# Design review: a minibinder for a Weissella minor DUF3467 domain-containing protein

Target, the DUF3467 domain-containing protein from Weissella minor: MGMKIEKTTQFSADLKIDEESTSFVTFSGTVDADGKPNVNFYISDMAIYMAHTNEFMSAFTKFQSEVFDYSNEMLKKETPSKEA

Starting binder: DDELDEVLQEIIQLIGFAWVLIGAYKYSPDDEDVKVRVQVGNFSANASKKELKEKARKALEKARELIKENGIDDAEVYRLAKQVIKALEALED

A model of the two together, with the target as the first chain:
């Protein structure tokens, strides 16, 4: 019997028109202990989304890059060189 | 119209799913033993780099089918799909 402590890094963001508005898109992402990424979004207000698709595309691109960049850095650290 | 909103959500989720798959393709190592999990709404994949491009293509094809079947006439949906199709085509040699 043993214990393995695993870490999962979570990413989250809300896309809003302004601070006083509720979000019209939510982003979530994770990178687990193996470095495997997961990215998701949900549109909570379709009409607002359809009026702001450029903002969505920019935010989504940035969010996805943050999650995958972190995942790649973890995979590099945990994949030792085998070229001995 | 709740029915229309649900169809639009599904179409946008498929387009976004394709775009996440394209991102995963760009960041994944060229190693068939490494799989990346992607989920957008109800759409998911667990795939290696070589599988990700084709899955993105299939997601866009399904989105196109839904657009046609439901008579979606919305310039923003078409523009979003075009941007992702262009990103996919930039990956192909």
């Amino acid at each position: 019997m043993g214990m393995k402590i695993e870490k999962t890094t979570q990413f989250s963001a809300d896309l809003k028109i302004d601070e006083e508005s509720t979000s019209f898109v939510t982003f979530s992402g994770t990178v687990d202990a193996d470095g495997k990424p997961n990215v998701n979004f949900y549109i909570s207000d379709m009409a607002i989304y359809m009026a702001h698709t450029n903002e969505f595309m920019s935010a989504f691109t940035k969010f996805q890059s943050e999650v995958f960049d972190y995942s790649n850095e973890m995979l590099k650290k945990e994949t030792p060189s085998k070229e001995a | 119209d709740d029915e229309l909103d649900e169809v639009l959500q599904e179409i946008i989720q498929l387009i976004g799913f394709a775009w996440v798959l394209i991102g995963a393709y760009k960041y994944s190592p060229d190693d068939e033993d490494v799989k990346v999990r992607v989920q957008v709404g109800n759409f998911s994949a667990n795939a290696s780099k070589k599988e990700l491009k084709e899955k993105a293509r299939k997601a866009l094809e399904k989105a196109r089918e839904l657009i046609k079947e439901n008579g979606i006439d919305d310039a923003e949906v078409y523009r979003l799909a075009k941007q992702v199709i262009k990103a996919l085509e930039a990956l192909e040699d």

Every structure and binding outcome here comes from prediction rather than measurement.

## Mutant 1: R79G

R79, in the binder's third helix, hydrogen-bonds to target T53 and N54. R79G appears to have little effect on predicted binding. Glycine makes no lasting target contact, while binder L8, Q9 and Q39 pick up target M50, Y42 and N38 respectively. The arginine's hydrogen bonds seem dispensable here, or offset by those gains. The starting binder remains the working design.

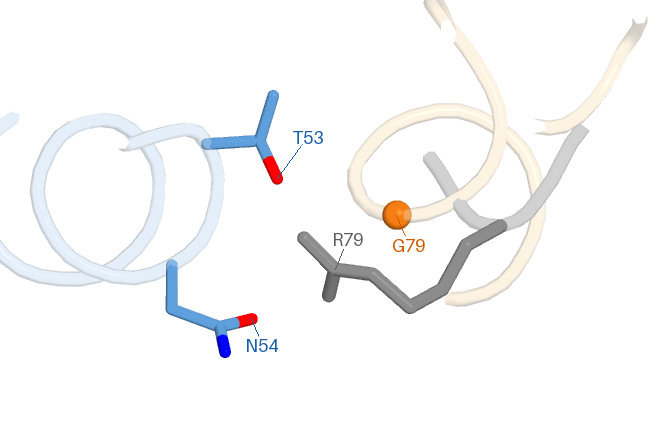
R79G beside target T53 and N54, with the old side chain gray, the new one orange and target residues blue. The close-ups each come from a single predicted structure, whose polar contacts are dashed; the text follows the consensus of the predictions, so the two can differ.

## Mutant 2: G16K and Q39N

Binder G16, in the first helix, grazes target F41, and Q39, in the first strand, brushes target N38, V39 and N40. Provided both changes are present, the binder's predicted hold loosens. The complex cannot be modelled reliably, so the new contacts are unknown. A long, charged lysine may fit poorly beside F41, but the changes cannot be separated. Neither is kept.

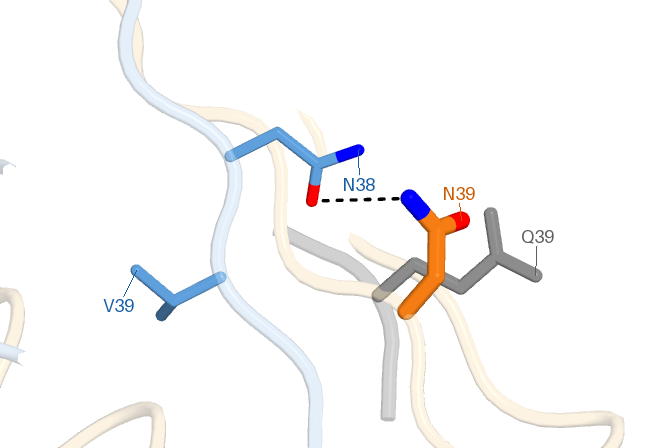
Q39N with target N38 and V39.

## Mutant 3: Q13W

Q13, in the binder's first helix, makes only glancing contact with target F41. If Q13W is made, the binder is predicted to bind far better. The tryptophan rests against target Y42, I43 and M46. Binder V34 also reaches target L75, and binder L80 trades target M57 for M50. The large indole probably covers a hydrophobic patch that glutamine leaves unused. This mutant becomes the working design.

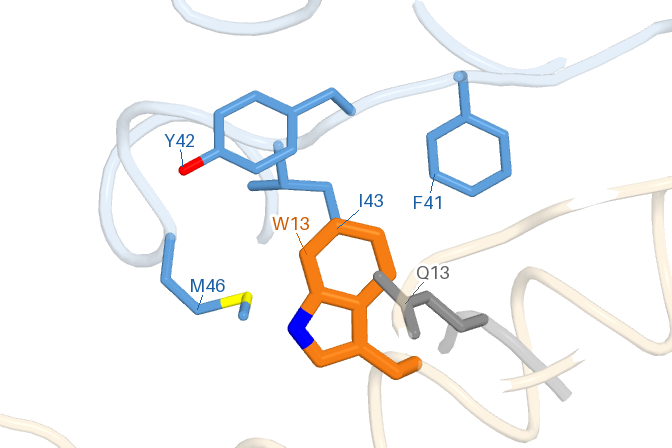
Q13W with target F41, Y42, I43 and M46.

## Mutant 4: A24H and V38F

Binder A24, in the first helix, lightly touches target Q64 and F68, while V38, in the first strand, skims target N38 and V39. Together, A24H and V38F appear to impair predicted binding severely. No dependable binding arrangement emerges. Both changes put a ring in place of a small side chain, so crowding at either site is plausible. Both are dropped.

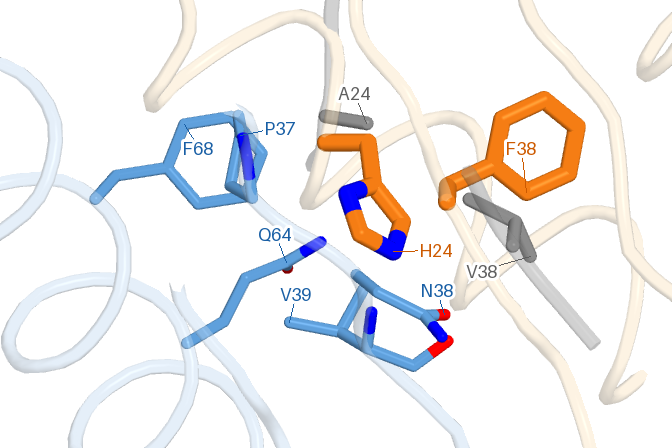
A24H and V38F, laid onto the earlier design's pose, with target P37, N38, V39, Q64 and F68.

## Mutant 5: L80R

L80, in the binder's third helix, lies against target M50 and T53. Provided L80R is present, the modelled hold loosens greatly. The arginine contacts target T53 and F56 but leaves M50, and binder W19 loses F56. A long, charged side chain probably suits this largely nonpolar surface poorly and may displace the tryptophan. L80 stays.

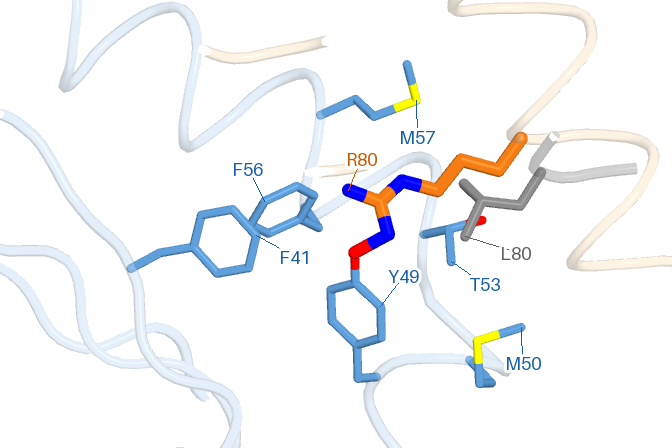
L80R with target F41, Y49, M50, T53, F56 and M57.

## Mutant 6: V40L

V40, in the binder's first strand, sits against target F41. If V40L is made, the binder is expected to bind far worse. Leucine touches both N40 and F41 on the target, but binder V20 loses F41, W13 loses target I43, and W19 moves from target F56 to F60. The extra length seems to disturb the neighboring helix's packing, and leucine also favors strands less than valine does. V40 stays.

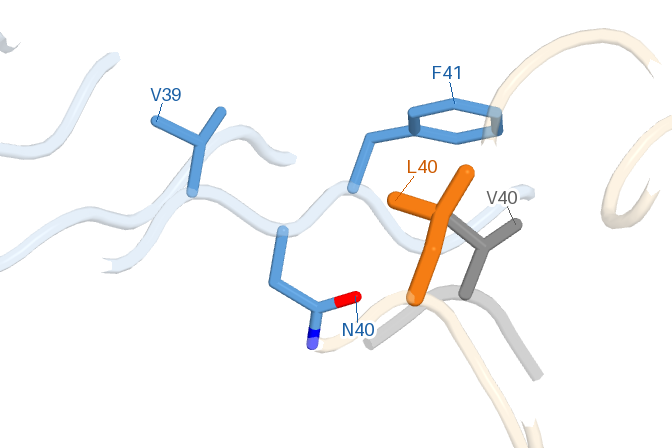
V40L with target V39, N40 and F41.

## Mutant 7: S28L

S28, in the loop after the binder's first helix, just reaches target F68. S28L appears to weaken predicted binding sharply. Leucine finds no steady partner on the target. Further along the interface, binder W13 loses target I43, I12 loses target M50, and D5 and L8 replace Q9 against target M46. A bulkier loop residue may shift how the whole helix sits. The change is dropped.

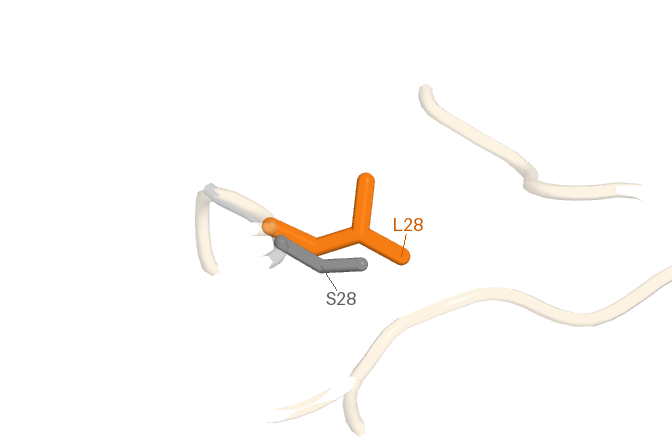
S28L, with the old binder laid onto the new pose and no target residue close enough to draw.

## Mutant 8: V20T and R37V

Binder V20, in the first helix, contacts target F41 and F60 and has a backbone hydrogen bond with target Q64. Binder R37, in the first strand, pairs backbone to backbone with target P37 and V39 and leans on N38. Provided both changes are present, the predicted hold tightens.

Threonine keeps F60 and the Q64 bond but gives up F41. Valine keeps the pairing and N38, and adds packing against target K36. It favors strands and removes a positive charge near that lysine, which could explain the gain, although neither change is tested alone. Both join Q13W in the working design.

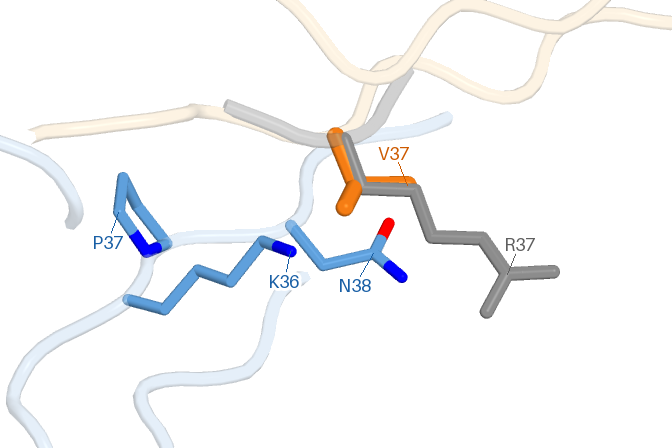
R37V with target K36, P37 and N38.

## Mutant 9: S28Y

Binder S28 still makes only faint contact with target F68. If S28Y is made, the binder is predicted to bind worse. Tyrosine hydrogen-bonds to target S71 and meets L75, yet binder Q9, I12 and W13 lose target M46, M50 and I43 respectively, just as with leucine. The local gains apparently do not pay for the rearrangement along the helix. S28 stays.

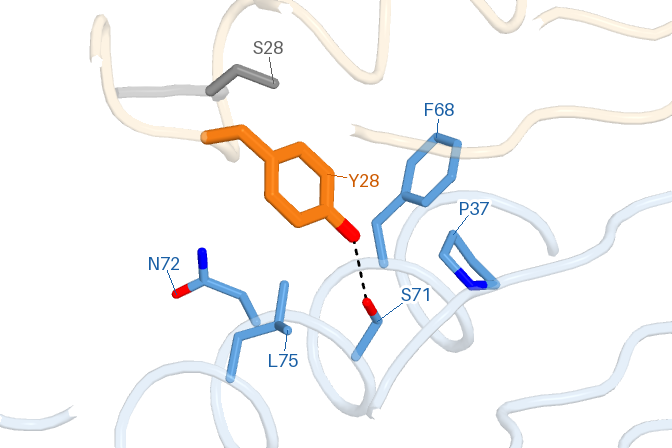
S28Y, with the old binder laid onto the new pose, beside target P37, F68, S71, N72 and L75.

## Mutant 10: G16M and E76P

Binder G16 grazes target F41, and E76, in the third helix, brushes target M50. The pair of changes appears to impair predicted binding greatly. Methionine reaches target F41, F56, M57 and F60, and proline rests on M50. However, binder W13 loses target Y42 and I43, and W19 loses F56. Methionine may wedge the surfaces apart, while proline could strain its helix. Neither is kept.

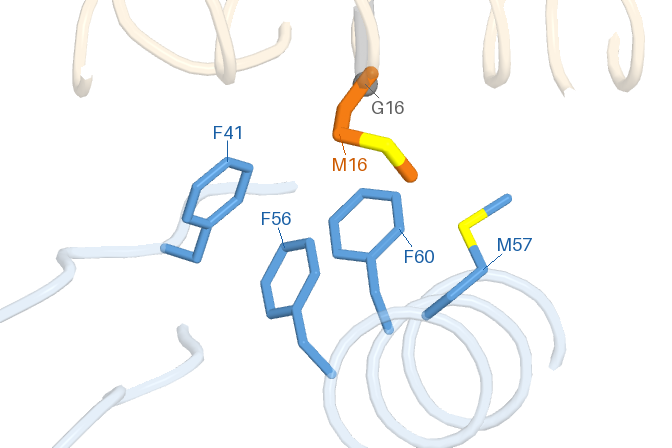
G16M, with the old binder laid onto the new pose, beside target F41, F56, M57 and F60.

## Mutant 11: D5N and I72V

Neither D5, early in the binder's first helix, nor I72, in a binder loop, has a persistent target contact. Provided both changes are present, the computed hold loosens greatly. Asparagine touches target M46, while valine remains off the interface. Binder W13 loses target I43, W19 loses target F56, and T20 loses its bond with target Q64. The new residues' contacts do not explain so large a decline. Both changes are dropped.

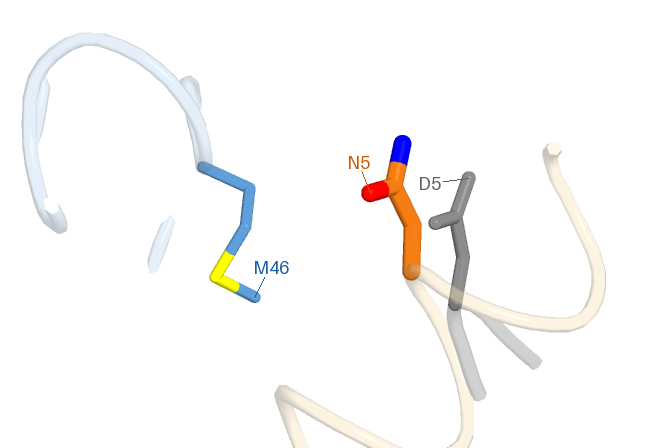
D5N, with the old binder laid onto the new pose, beside target M46.

## Mutant 12: Y27H

Y27, at the end of the binder's first helix, spreads across target Q64, S65 and F68, with a backbone hydrogen bond to target N72. If Y27H is made, the binder is predicted to bind far worse. Histidine retains F68 and N72 and hydrogen-bonds to target D69, but leaves Q64 and S65. Binder W13 and W19 also lose some of their packing. The smaller, more polar ring probably covers this surface less well. Y27 stays.

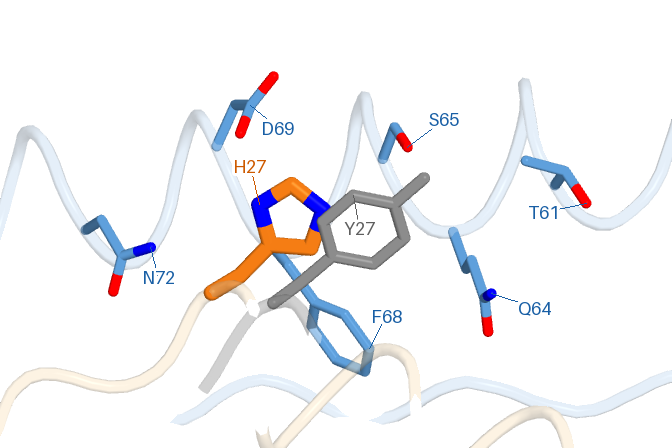
Y27H with target T61, Q64, S65, F68, D69 and N72.

## Mutant 13: S28Y and D33G

Both sites lie in the loop before the binder's first strand, where S28 skims target F68 and D33 has no regular target partner. Together, the changes appear to impair predicted binding. Tyrosine now only grazes target S71, and glycine makes no lasting contact. The first helix loses the same contacts as with S28Y alone, so any flexibility added by glycine seems not to rescue the larger residue. Neither is kept.

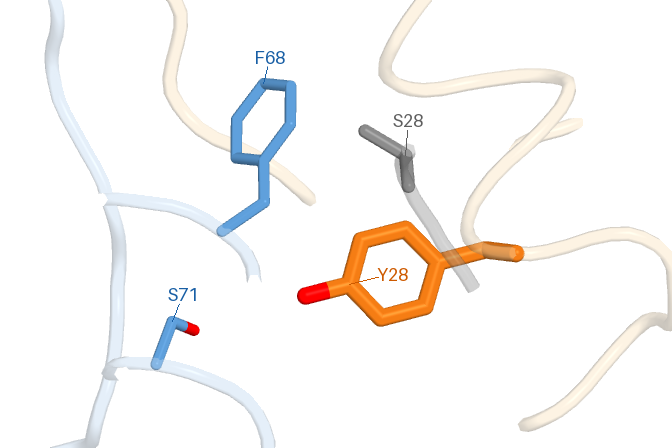
S28Y with target F68 and S71.

## Mutant 14: G16M and Y27K

Binder G16 lies lightly against target F41, while Y27 covers target Q64, S65 and F68 and bonds through its backbone to N72. Provided both changes are present, the predicted hold loosens sharply. Methionine contacts target F41, F56 and M57. Lysine forms a salt bridge with target D69 but leaves Q64. Binder L80 loses target M50, and Q83 its bond to target N54. Added bulk, the missing ring or both could be responsible. Both changes are dropped.

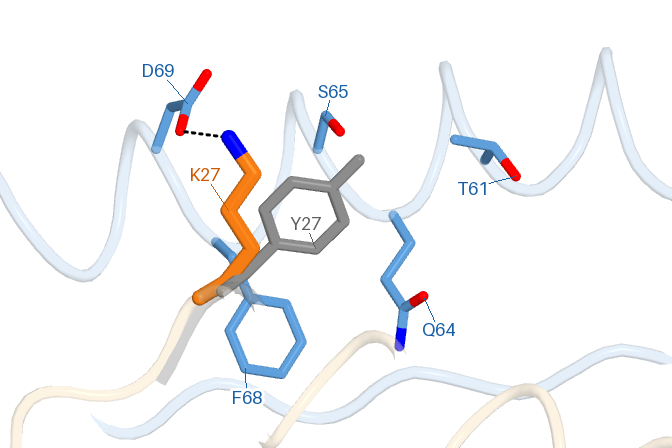
Y27K with target T61, Q64, S65, F68 and D69.

## Mutant 15: G16M

Here the only change is at binder G16, with its slight contact to target F41. If G16M is made, the binder is expected to bind far worse. Methionine nestles among target F41, F56, M57 and F60, but binder W13 loses target I43, W19 moves from F56 to F60, and T20 loses its bond with target Q64.

This change alone is enough for a large predicted loss. Glycine probably lets the helix approach closely, which also fits the mutant carrying lysine here. G16 stays.

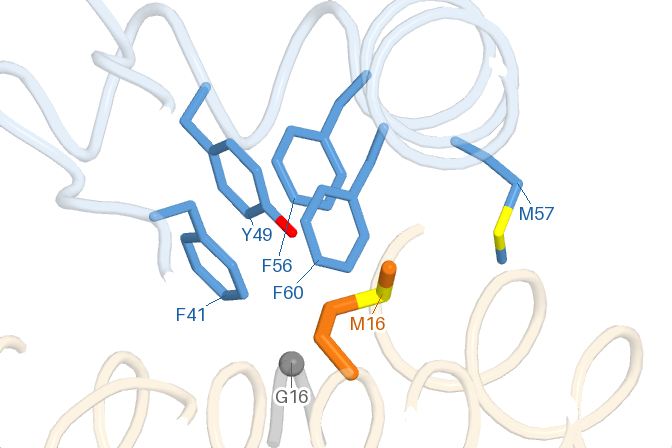
G16M with target F41, Y49, F56, M57 and F60.

## Mutant 16: R79H and L80V

In the binder's third helix, R79 hydrogen-bonds to target T53, and L80 rests on target M50 and T53. R79H with L80V appears to impair predicted binding severely. Histidine bonds to target N54 instead, and valine trades M50 for target M57. Binder W19 loses target F56. Both replacements for L80 give up M50, which suggests that leucine's shape matters, though histidine may share the blame. Neither change is kept.

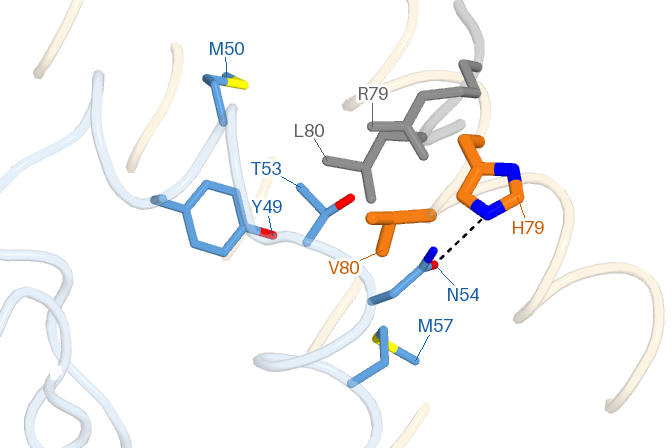
L80V and R79H with target Y49, M50, T53, N54 and M57.

## Mutant 17: Q39E and R79F

Binder Q39 hydrogen-bonds to target N38 and pairs through its backbone with target V39, while binder R79 bonds to target T53. Provided both changes are present, the modelled hold loosens greatly. Glutamate keeps the N38 bond but not the V39 pairing, and phenylalanine lies on target N54. Binder V34 also loses target L75. Since R79G is tolerated in the starting binder, weaker strand pairing or the ring's bulk seems likelier than the lost T53 bond as the cause. Both changes are dropped.

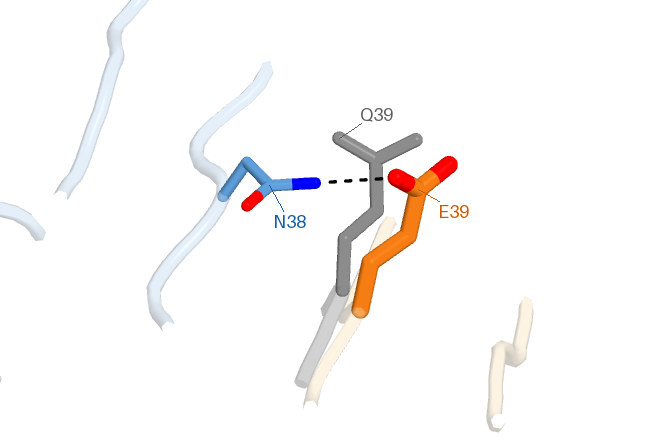
Q39E, with the old binder laid onto the new pose, beside target N38.

## Mutant 18: A24V and R79L

Binder A24 now sits against target F68, and R79 bonds to target T53. If A24V and R79L are made, the binder is predicted to bind far worse. Valine still meets F68, and leucine has no steady target contact. The binder shifts on the target, with I12 losing target M50 and W13 losing target I43. Position 24 may have little spare room, as the mutant with histidine there also suggests, but neither case isolates it. Neither change is kept.

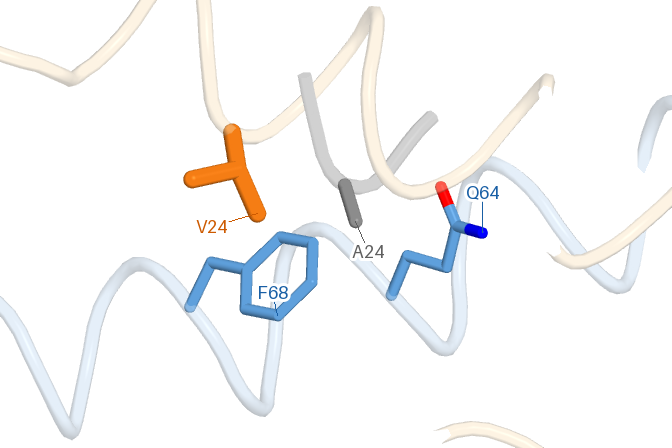
A24V with target Q64 and F68.

## Mutant 19: Y27K

Binder Y27 lies across target Q64, S65 and F68, with its backbone bonded to N72. Y27K alone appears to weaken predicted binding greatly. Lysine keeps S65, F68 and N72 and forms the salt bridge with target D69, but leaves Q64. Binder I12, W13 and W19 lose target M50, I43 and F56 respectively. As with histidine, a polar link to D69 apparently cannot replace tyrosine's broad ring. Y27 stays.

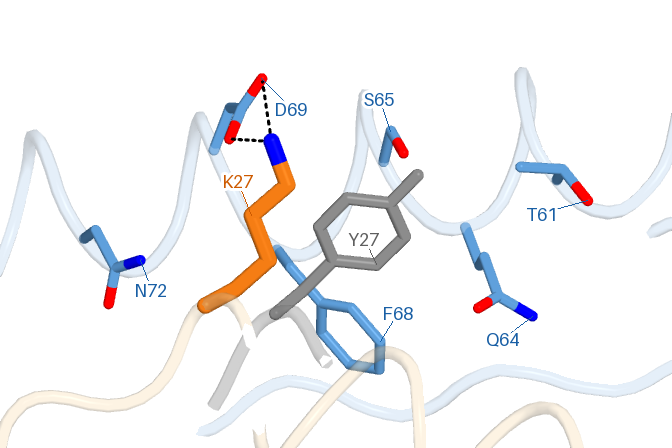
Y27K with target T61, Q64, S65, F68, D69 and N72.

## The resulting design

The best design is mutant 8, carrying Q13W, V20T and R37V. Its interface is modelled with confidence, and it is predicted to bind far better than the starting binder.

Final binder: DDELDEVLQEIIWLIGFAWTLIGAYKYSPDDEDVKVVVQVGNFSANASKKELKEKARKALEKARELIKENGIDDAEVYRLAKQVIKALEALED

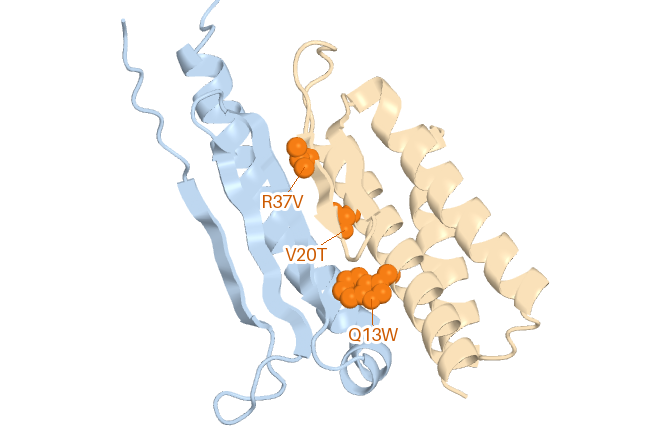
The whole final complex, with the target pale blue, the binder pale orange and side chains that differ from the start as orange spheres.

## What this target wants from a binder

The predictions favor a helix that lays large hydrophobic side chains along the target. Binder W13 covers target F41, Y42, I43 and M46, and is the only change shown to give a predicted gain by itself. Binder I12 meets target M46, Y49 and M50, W19 meets F56 and M57, and Y27 spans Q64, S65 and F68. From the third helix, L80 adds nonpolar packing on target M50 and T53.

Between and beside these anchors, the models favor small residues: glycine at binder position 16, serine at 28 and, less certainly, alanine at 24. Threonine at 20 suits target F60, though it is tested only alongside R37V.

The binder's first strand should keep its backbone pairing with target P37 and V39. The predictions favor an uncharged valine at binder position 37, near target K36, and valine over leucine at 40, against target F41. Binder R79's hydrogen bonds look optional, but histidine, phenylalanine and leucine there appear only in poorly faring double mutants.

The predictions argue against adding bulk at binder positions 16, 28 and 40, placing a charge at 80, or trading Y27's ring for a polar link to target D69. New contacts alone are a poor guide, since many mutants with weaker predicted binding gain some while W13 slips off target I43 or W19 off target F56.